# Nanobody variants against Cronobacter outer membrane protein X

The target was outer membrane protein X from Cronobacter: MKMNILKAFIGLSVLSSAYAFSANTISLNFAQGAIPGADHIRGGNIQLMHDIDSIGVAGAFTWIEKTKSDNYGKIKYASASLGPTFKLSDAITSYGQAGIACGSKFKGSQTEQTYGPSLSAGINVRANSYLSFNAGYEAGWIEHKQINILYTGFGFSF

The starting nanobody, numbered sequentially like the target, was: EVQLVESGGGLVQPGGSLRLSCAASGFKFSVYTMSWVRQAPGKGLEWIGRIRSDGETYYNPSLESLVTISRDNSKNTLYLQMNSLRAEDTATYYCARDLGGGYYYYGLHGLDVWGQGTTVTVSS

Structure prediction before any mutation:
Amino acid sequence: MKMNILKAFIGLSVLSSAYAFSANTISLNFAQGAIPGADHIRGGNIQLMHDIDSIGVAGAFTWIEKTKSDNYGKIKYASASLGPTFKLSDAITSYGQAGIACGSKFKGSQTEQTYGPSLSAGINVRANSYLSFNAGYEAGWIEHKQINILYTGFGFSF
Amino acid sequence: EVQLVESGGGLVQPGGSLRLSCAASGFKFSVYTMSWVRQAPGKGLEWIGRIRSDGETYYNPSLESLVTISRDNSKNTLYLQMNSLRAEDTATYYCARDLGGGYYYYGLHGLDVWGQGTTVTVSS
Repeated sequence: MKMNILKAFIGLSVLSSAYAFSANTISLNFAQGAIPGADHIRGGNIQLMHDIDSIGVAGAFTWIEKTKSDNYGKIKYASASLGPTFKLSDAITSYGQAGIACGSKFKGSQTEQTYGPSLSAGINVRANSYLSFNAGYEAGWIEHKQINILYTGFGFSF
Repeated sequence: EVQLVESGGGLVQPGGSLRLSCAASGFKFSVYTMSWVRQAPGKGLEWIGRIRSDGETYYNPSLESLVTISRDNSKNTLYLQMNSLRAEDTATYYCARDLGGGYYYYGLHGLDVWGQGTTVTVSS
């Protein structure tokens, strides 16, 4: 019914094209869960940051899988988030994002899907005009559990 | 609106010195890297150097002995000090906002906002 969110995305894309250089950073991150005793939680995160001035916007998608030796169960987690960025120096930009997470559990042939909020925060540290390093933390609340995710990777600016 | 305005250009004799200024407005100057670039008549753009928000400078190796870049974040002003000027230093000098924050890359990429330039003529 109301498509104001889509129009906002289109407007942000048009604004980024007006400056053509280094206003945007796409980050590709490896994601892993910070759960004590768990060793096989892996996934990815992709993030787009757009600078407006010292304040900008970021959006991200996160996905992870958890495989454990508890009855061959598998948990899949995904999230989409959006939030502001804050330029702290010429090299360092911080961000905070909020969004929606979706968790899937697989027990035998059964699949359970639940939804919950997500929050994330992190920093992007620029090495030069093209390349940066990214590190972030995401918490997603699925059912009665908090899923904790650390993601790190590289950003490319254009 | 983001603006950069250079000043301090003019005629100077060979061997002389000149200090250029760049007044910035419309953005948070204190968190941006800034660059100086010049263009001699009939030639391409030549990157002079950059200065980070904390004052750390990086120079084009061919110009490093001739120039000093500084900034005053309280006045939103970027400076270029040039010494021992020669005729080949005759050019239009531009300041630019530099979106790069790194240590290993220099040049013209990442300069998103440019000033109008100030002309320096070195002639007897």

Every structure and binding outcome described here was predicted by computation rather than measured.

Trial 1. V31F enlarged a CDR1 valine that lay against target K87 and S89 and made a main-chain hydrogen bond with target D90. The calculation strongly disfavored it, and the starting design remained the baseline. The variant could not be placed reliably on the target. A phenyl ring probably needed more room than was available with the backbone held so close to D90.

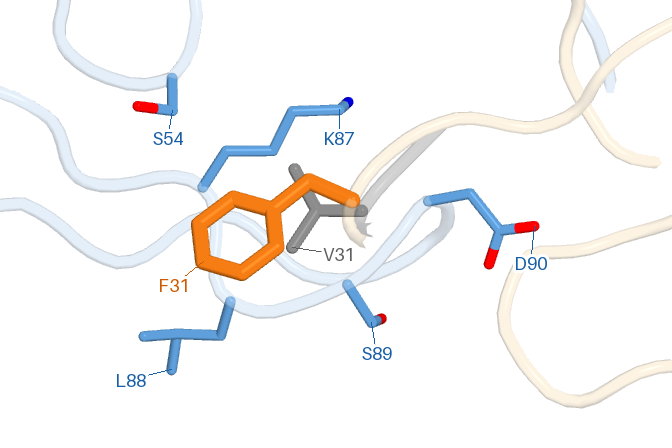
V31F is overlaid on the baseline pose near target K87, S89 and D90, with the old side chain gray, the new one orange and target residues blue. Each close-up shows one of several predicted models, with close polar atoms joined by dashes; the description keeps to bonds found in a majority of the models.

Trial 2. K28F+H109G replaced a CDR1 lysine resting on target S54 and a CDR3 histidine resting on target Y130. The pair was heavily disfavored, and no dependable binding mode emerged. Phenylalanine may have suited the polar surface around S54 poorly, while glycine left no side chain to meet Y130, but either edit could have been responsible.

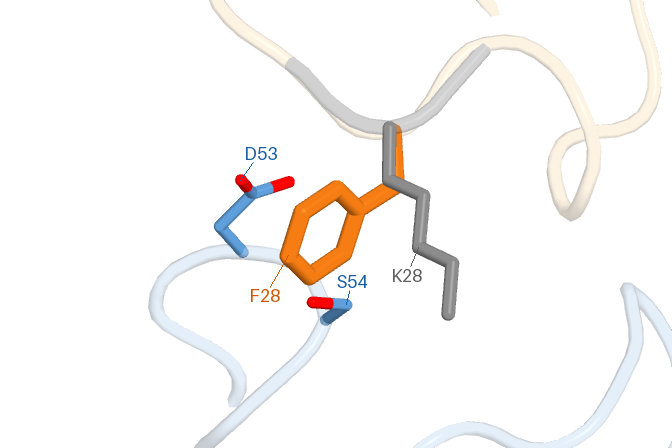
K28F is superimposed on the baseline pose beside target D53 and S54.

Trial 3. V31H+T33R changed the valine beside target K87 and S89 together with a CDR1 threonine that touched and hydrogen-bonded to target D90. This too was strongly disfavored by the calculation, which gave no convincing complex. An arginine near an aspartate looks attractive on charge alone, but both edits added bulk where CDR1 approached the target closely, and crowding may have outweighed any attraction.

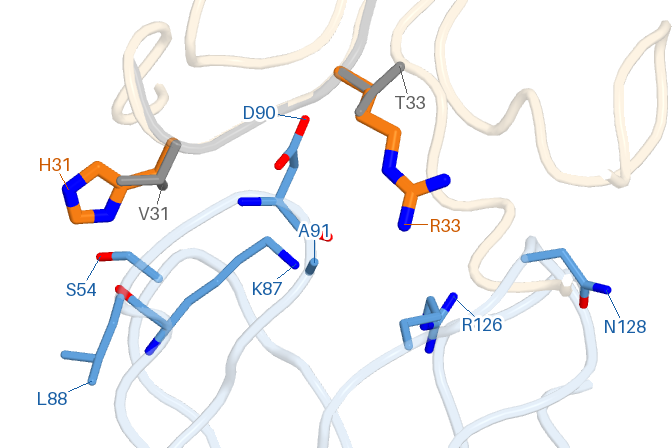
V31H+T33R is laid onto the baseline pose, with target K87, D90 and R126 among the residues drawn.

Trial 4. G102A+G110A added a methyl group to each of two CDR3 glycines. G102 had only grazed target R126, A127 and N128, and G110 had no persistent partner. The calculation favored the pair, which became the baseline. A102 formed backbone-to-backbone hydrogen bonds with target R126 and A127, while A110 just brushed target S129. Alanine allows fewer backbone conformations than glycine, so it plausibly held CDR3 in a shape suited to main-chain pairing. The contacts pointed toward position 102, although this trial could not divide the credit.

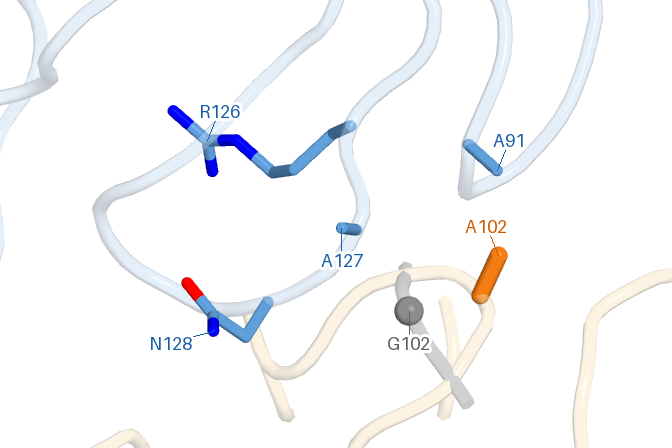
G102A is shown with target A91, R126, A127 and N128.

Trial 5. R52S shortened a CDR2 arginine that leaned on target D90 and formed a salt bridge with it. Against the new baseline, the edit was disfavored by a wide margin, and the nanobody's position became uncertain. Serine has neither the charge nor the reach of arginine, so loss of the ion pair was the likely cause.

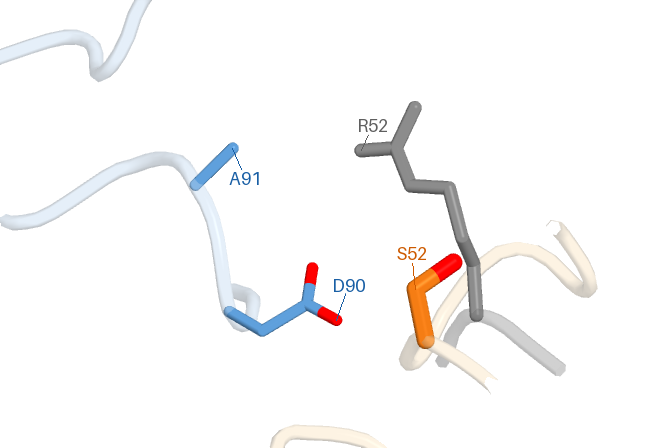
R52S is shown with target D90 and A91.

Trial 6. R52Q+Y103D altered the same arginine along with a CDR3 tyrosine that sat against target A127 and paired with its backbone. The calculation strongly disfavored the combination and found no trustworthy arrangement. Glutamine keeps more length than serine but still cannot form a salt bridge with target D90. The aspartate also exchanged an aromatic surface for a negative charge, which may have carried a separate cost.

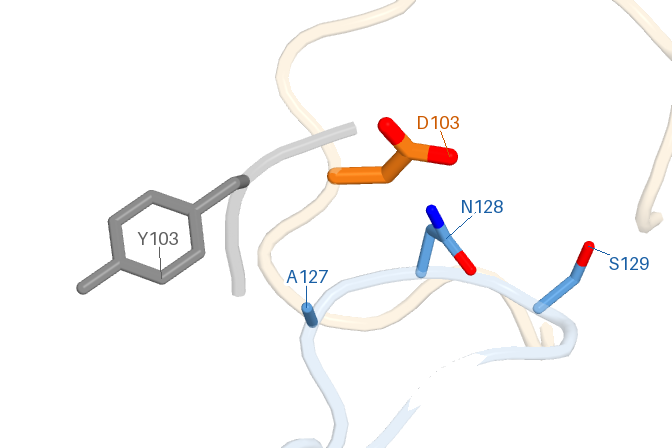
Y103D is overlaid on the baseline pose near target A127, N128 and S129.

Trial 7. T33A trimmed the CDR1 threonine that contacted target D90 and hydrogen-bonded to it. The edit was favored by the calculation and joined G102A+G110A in the baseline. A33 still touched D90, and although the hydrogen bond was gone, binder R50 in CDR2 now formed a salt bridge with that aspartate. The smaller side chain probably let R50 reach the carboxylate alongside binder R52, trading a neutral partner for a charged one.

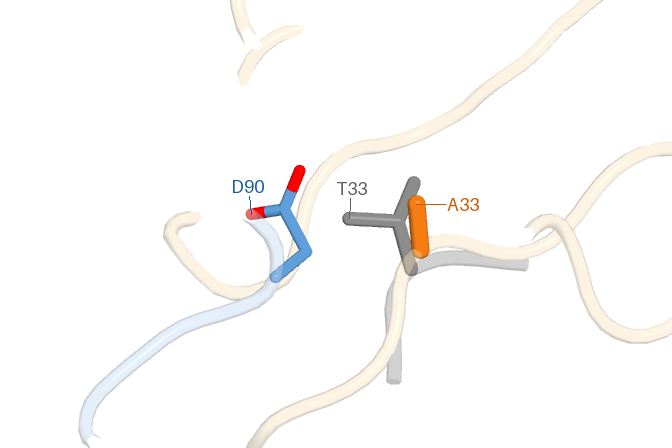
T33A is shown next to target D90.

Trial 8. D112W put a large aromatic group in place of a CDR3 aspartate that had no consistent contact with the target. The calculation disfavored it, so D112 was kept. W112 settled against target S22 and the nanobody shifted, bringing binder L99 onto target S129 and the backbone of binder G101 into a hydrogen bond with target D90. However, the salt bridge from binder R50 to D90 disappeared. The added contacts apparently did not make up for disturbing the earlier arrangement.

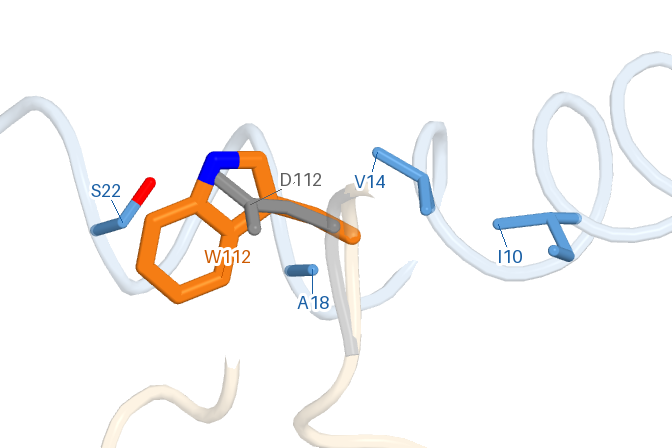
D112W is shown with target I10, V14, A18 and S22, with the baseline binder laid onto the variant's pose.

Trial 9. K28R+V31P made two changes in CDR1. K28 had touched target S54 and hydrogen-bonded through its backbone to target D53, while V31 lay across target K87, L88 and S89 and paired with the backbone of D90. The variant was disfavored and was not carried forward. R28 touched and hydrogen-bonded to S54 but lost the bond to D53. P31 lost L88 yet kept the bond to D90, presumably through its carbonyl, since proline has no amide hydrogen. Nearby, binder F27 and Y32 came to rest on target D53, and Y32 exchanged its hydrogen bonding to that residue for a bond to target D51. This rearrangement may have been the cost, though neither edit could be singled out.

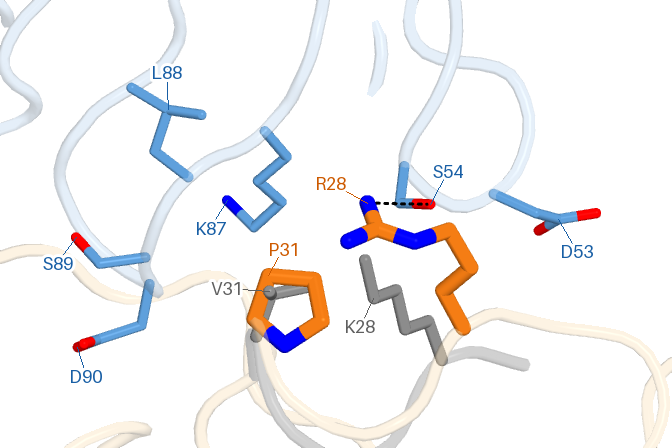
K28R+V31P is shown with target D53, S54 and K87 through D90.

Trial 10. A102G restored glycine where the CDR3 backbone paired with target R126 and A127, leaving binder A110 in place. The reversal was disfavored by the calculation. G102 again made only glancing contact with target R126 to N128, and the pose moved. Binder Y103 no longer rested on target A127, and binder R50 lost its salt bridge to target D90. This isolated a contribution from A102 and suggested that a less flexible CDR3 helped position the rest of the interface.

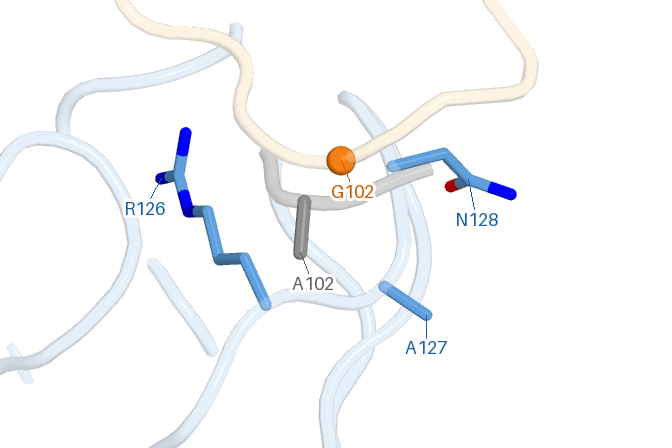
A102G is shown with target R126, A127 and N128, with the baseline binder superimposed on the variant's pose.

Trial 11. S53N lengthened a CDR2 serine that nestled against target D90, hydrogen-bonding through both its backbone and its hydroxyl. The calculation strongly disfavored the edit and could not settle on a complex. Asparagine is also a good hydrogen-bonding residue, but its polar atoms sit farther from the main chain. The site probably depended on serine's small size and exact geometry.

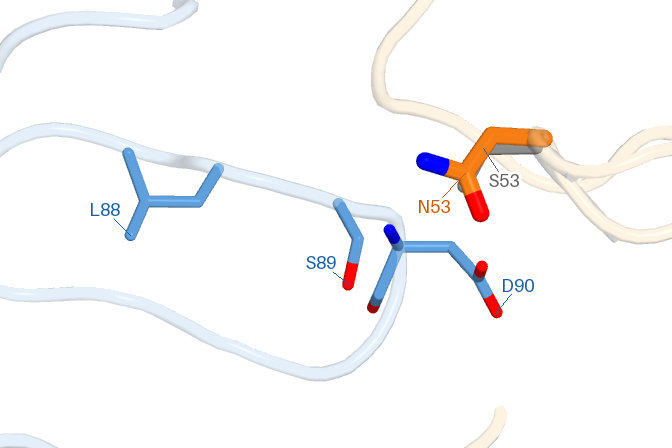
S53N is laid onto the baseline pose beside target L88, S89 and D90.

Trial 12. A33H+Y103I replaced the alanine touching target D90 and the tyrosine lying along target A127. The pair was sharply disfavored, leaving no reliable interface to inspect. Histidine may have filled the space through which binder R50 reached D90, and the branched isoleucine may have fitted A127 less well than a flat ring. Their effects could not be separated.

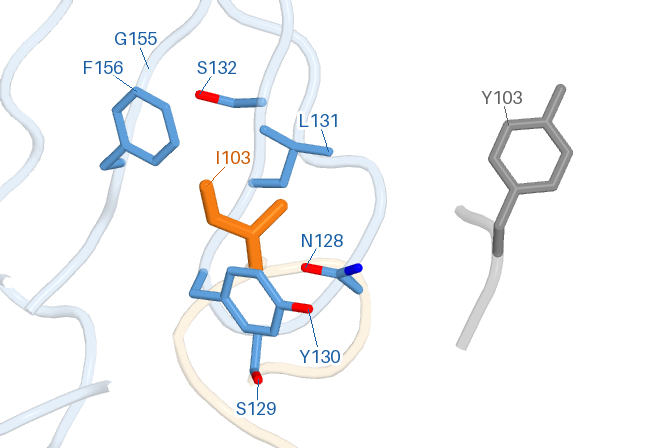
Y103I is overlaid on the baseline pose with target N128 through S132, G155 and F156.

Trial 13. K28F+A102G changed the lysine next to target D53 and S54 and the alanine paired with target R126 and A127. The calculation disfavored this variant heavily and gave it no well-defined position. A102G alone had done less damage in trial 10, so K28F appeared to add a penalty, at least in this background. A flexible, positively charged side chain plausibly suited that acidic, polar loop better than a hydrophobic ring.

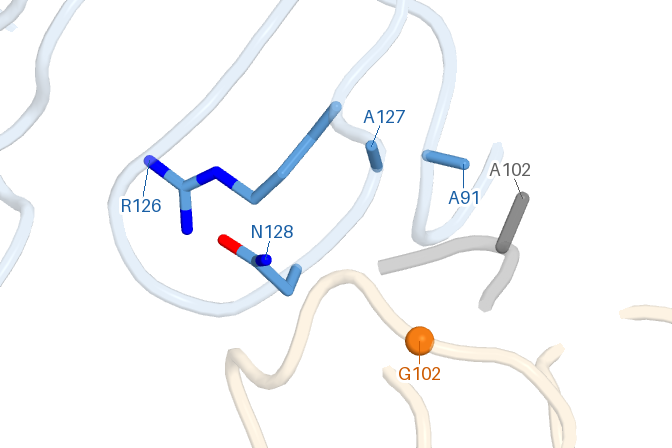
A102G is superimposed on the baseline pose near target A91, R126, A127 and N128.

Trial 14. V31F was tried again, now on the baseline with three added alanines, where the valine contacted target K87, L88 and S89 and bonded to the backbone of D90. Once more it was strongly disfavored, with no credible bound arrangement. The changes elsewhere had not rescued it, consistent with a local shortage of space.

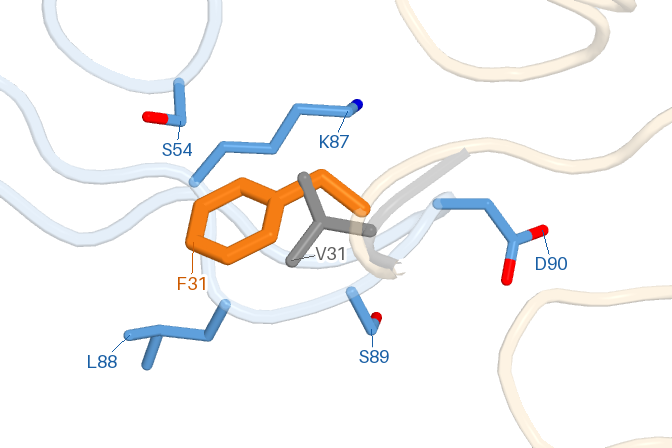
V31F is laid onto the baseline pose with target S54 and K87 through D90.

Trial 15. Y32P removed a CDR1 tyrosine that lay against target K87 and hydrogen-bonded to both the side chain and the backbone of target D53. The calculation disfavored it by a large margin, and the binding mode was unresolved. Proline could not span those residues as tyrosine had, and its constrained backbone may also have displaced binder V31 and A33 on either side.

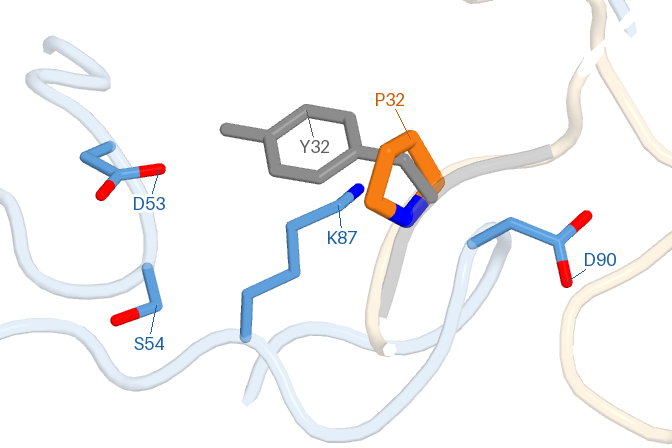
Y32P is overlaid on the baseline pose near target D53, S54, K87 and D90.

Trial 16. V31L+A33Y enlarged both the valine on target K87 to S89 and the alanine on target D90. The combination was strongly disfavored by the calculation and could not be positioned with confidence. Crowding was again the likely explanation. Tyrosine was much the greater increase in size, but the trial did not show whether leucine alone would have been tolerated.

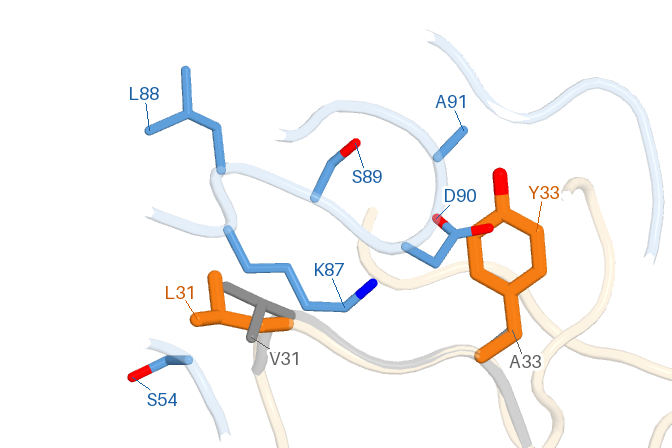
V31L+A33Y is superimposed on the baseline pose with target S54 and K87 through A91.

Trial 17. S53R+G100W replaced the CDR2 serine bonded to target D90 and a CDR3 glycine that skimmed target N128 and S129. The calculation heavily disfavored the pair, gave no dependable complex, and left the baseline unchanged. Arginine, like asparagine before it, probably could not reproduce serine's close fit, despite its complementary charge. Tryptophan may also have obstructed the approach of CDR3.

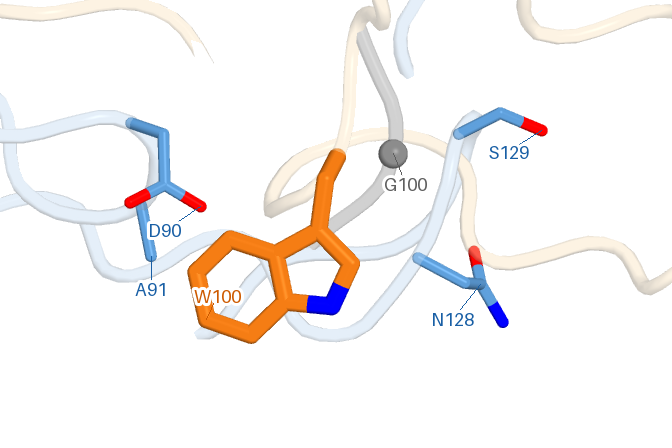
G100W is laid onto the baseline pose near target D90, A91, N128 and S129.

The best design overall was the baseline established in trial 7, carrying T33A+G102A+G110A. The calculation strongly favored it over the start and predicted its interface with confidence.

Its sequence was: EVQLVESGGGLVQPGGSLRLSCAASGFKFSVYAMSWVRQAPGKGLEWIGRIRSDGETYYNPSLESLVTISRDNSKNTLYLQMNSLRAEDTATYYCARDLGGAYYYYGLHALDVWGQGTTVTVSS

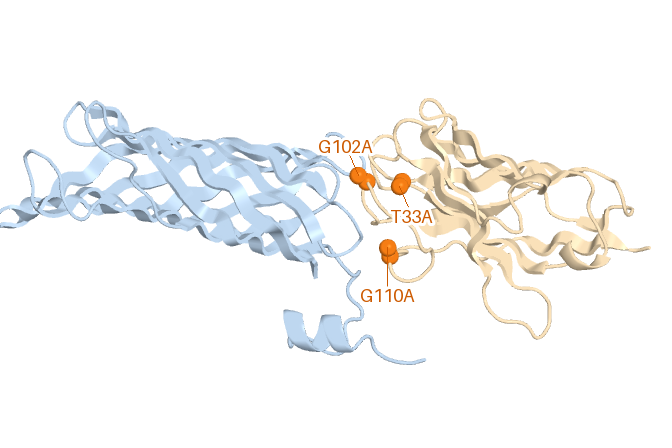
The whole final complex is shown with the target pale blue, the binder pale orange and the side chains changed by T33A+G102A+G110A as orange spheres.

Against this target, the predictions favored a binder that closely surrounded D90. Binder R50 and R52 supplied positive charge, S53 supplied a short hydrogen-bonding side chain, and a small residue at position 33 appeared to leave room for them. In CDR1, the preferred arrangement had a compact valine at 31 against target K87 to S89, a tyrosine at 32 spanning target D53 and K87, and a lysine at 28 beside target S54. CDR3 engaged target R126 and A127 largely through the backbones of L99, A102 and Y103, with alanine favored over glycine at 102.

The predictions argued against removing the charge at binder position 52, lengthening 53, or placing phenylalanine at 31, proline at 32 or tryptophan at 112. Bulky residues at 33 and phenylalanine at 28 also looked unsuitable, although they were tried only alongside other edits. Overall, the calculation favored small side chains where the fit was tight, arginines within reach of target D90, and a CDR3 backbone able to pair with the target's own.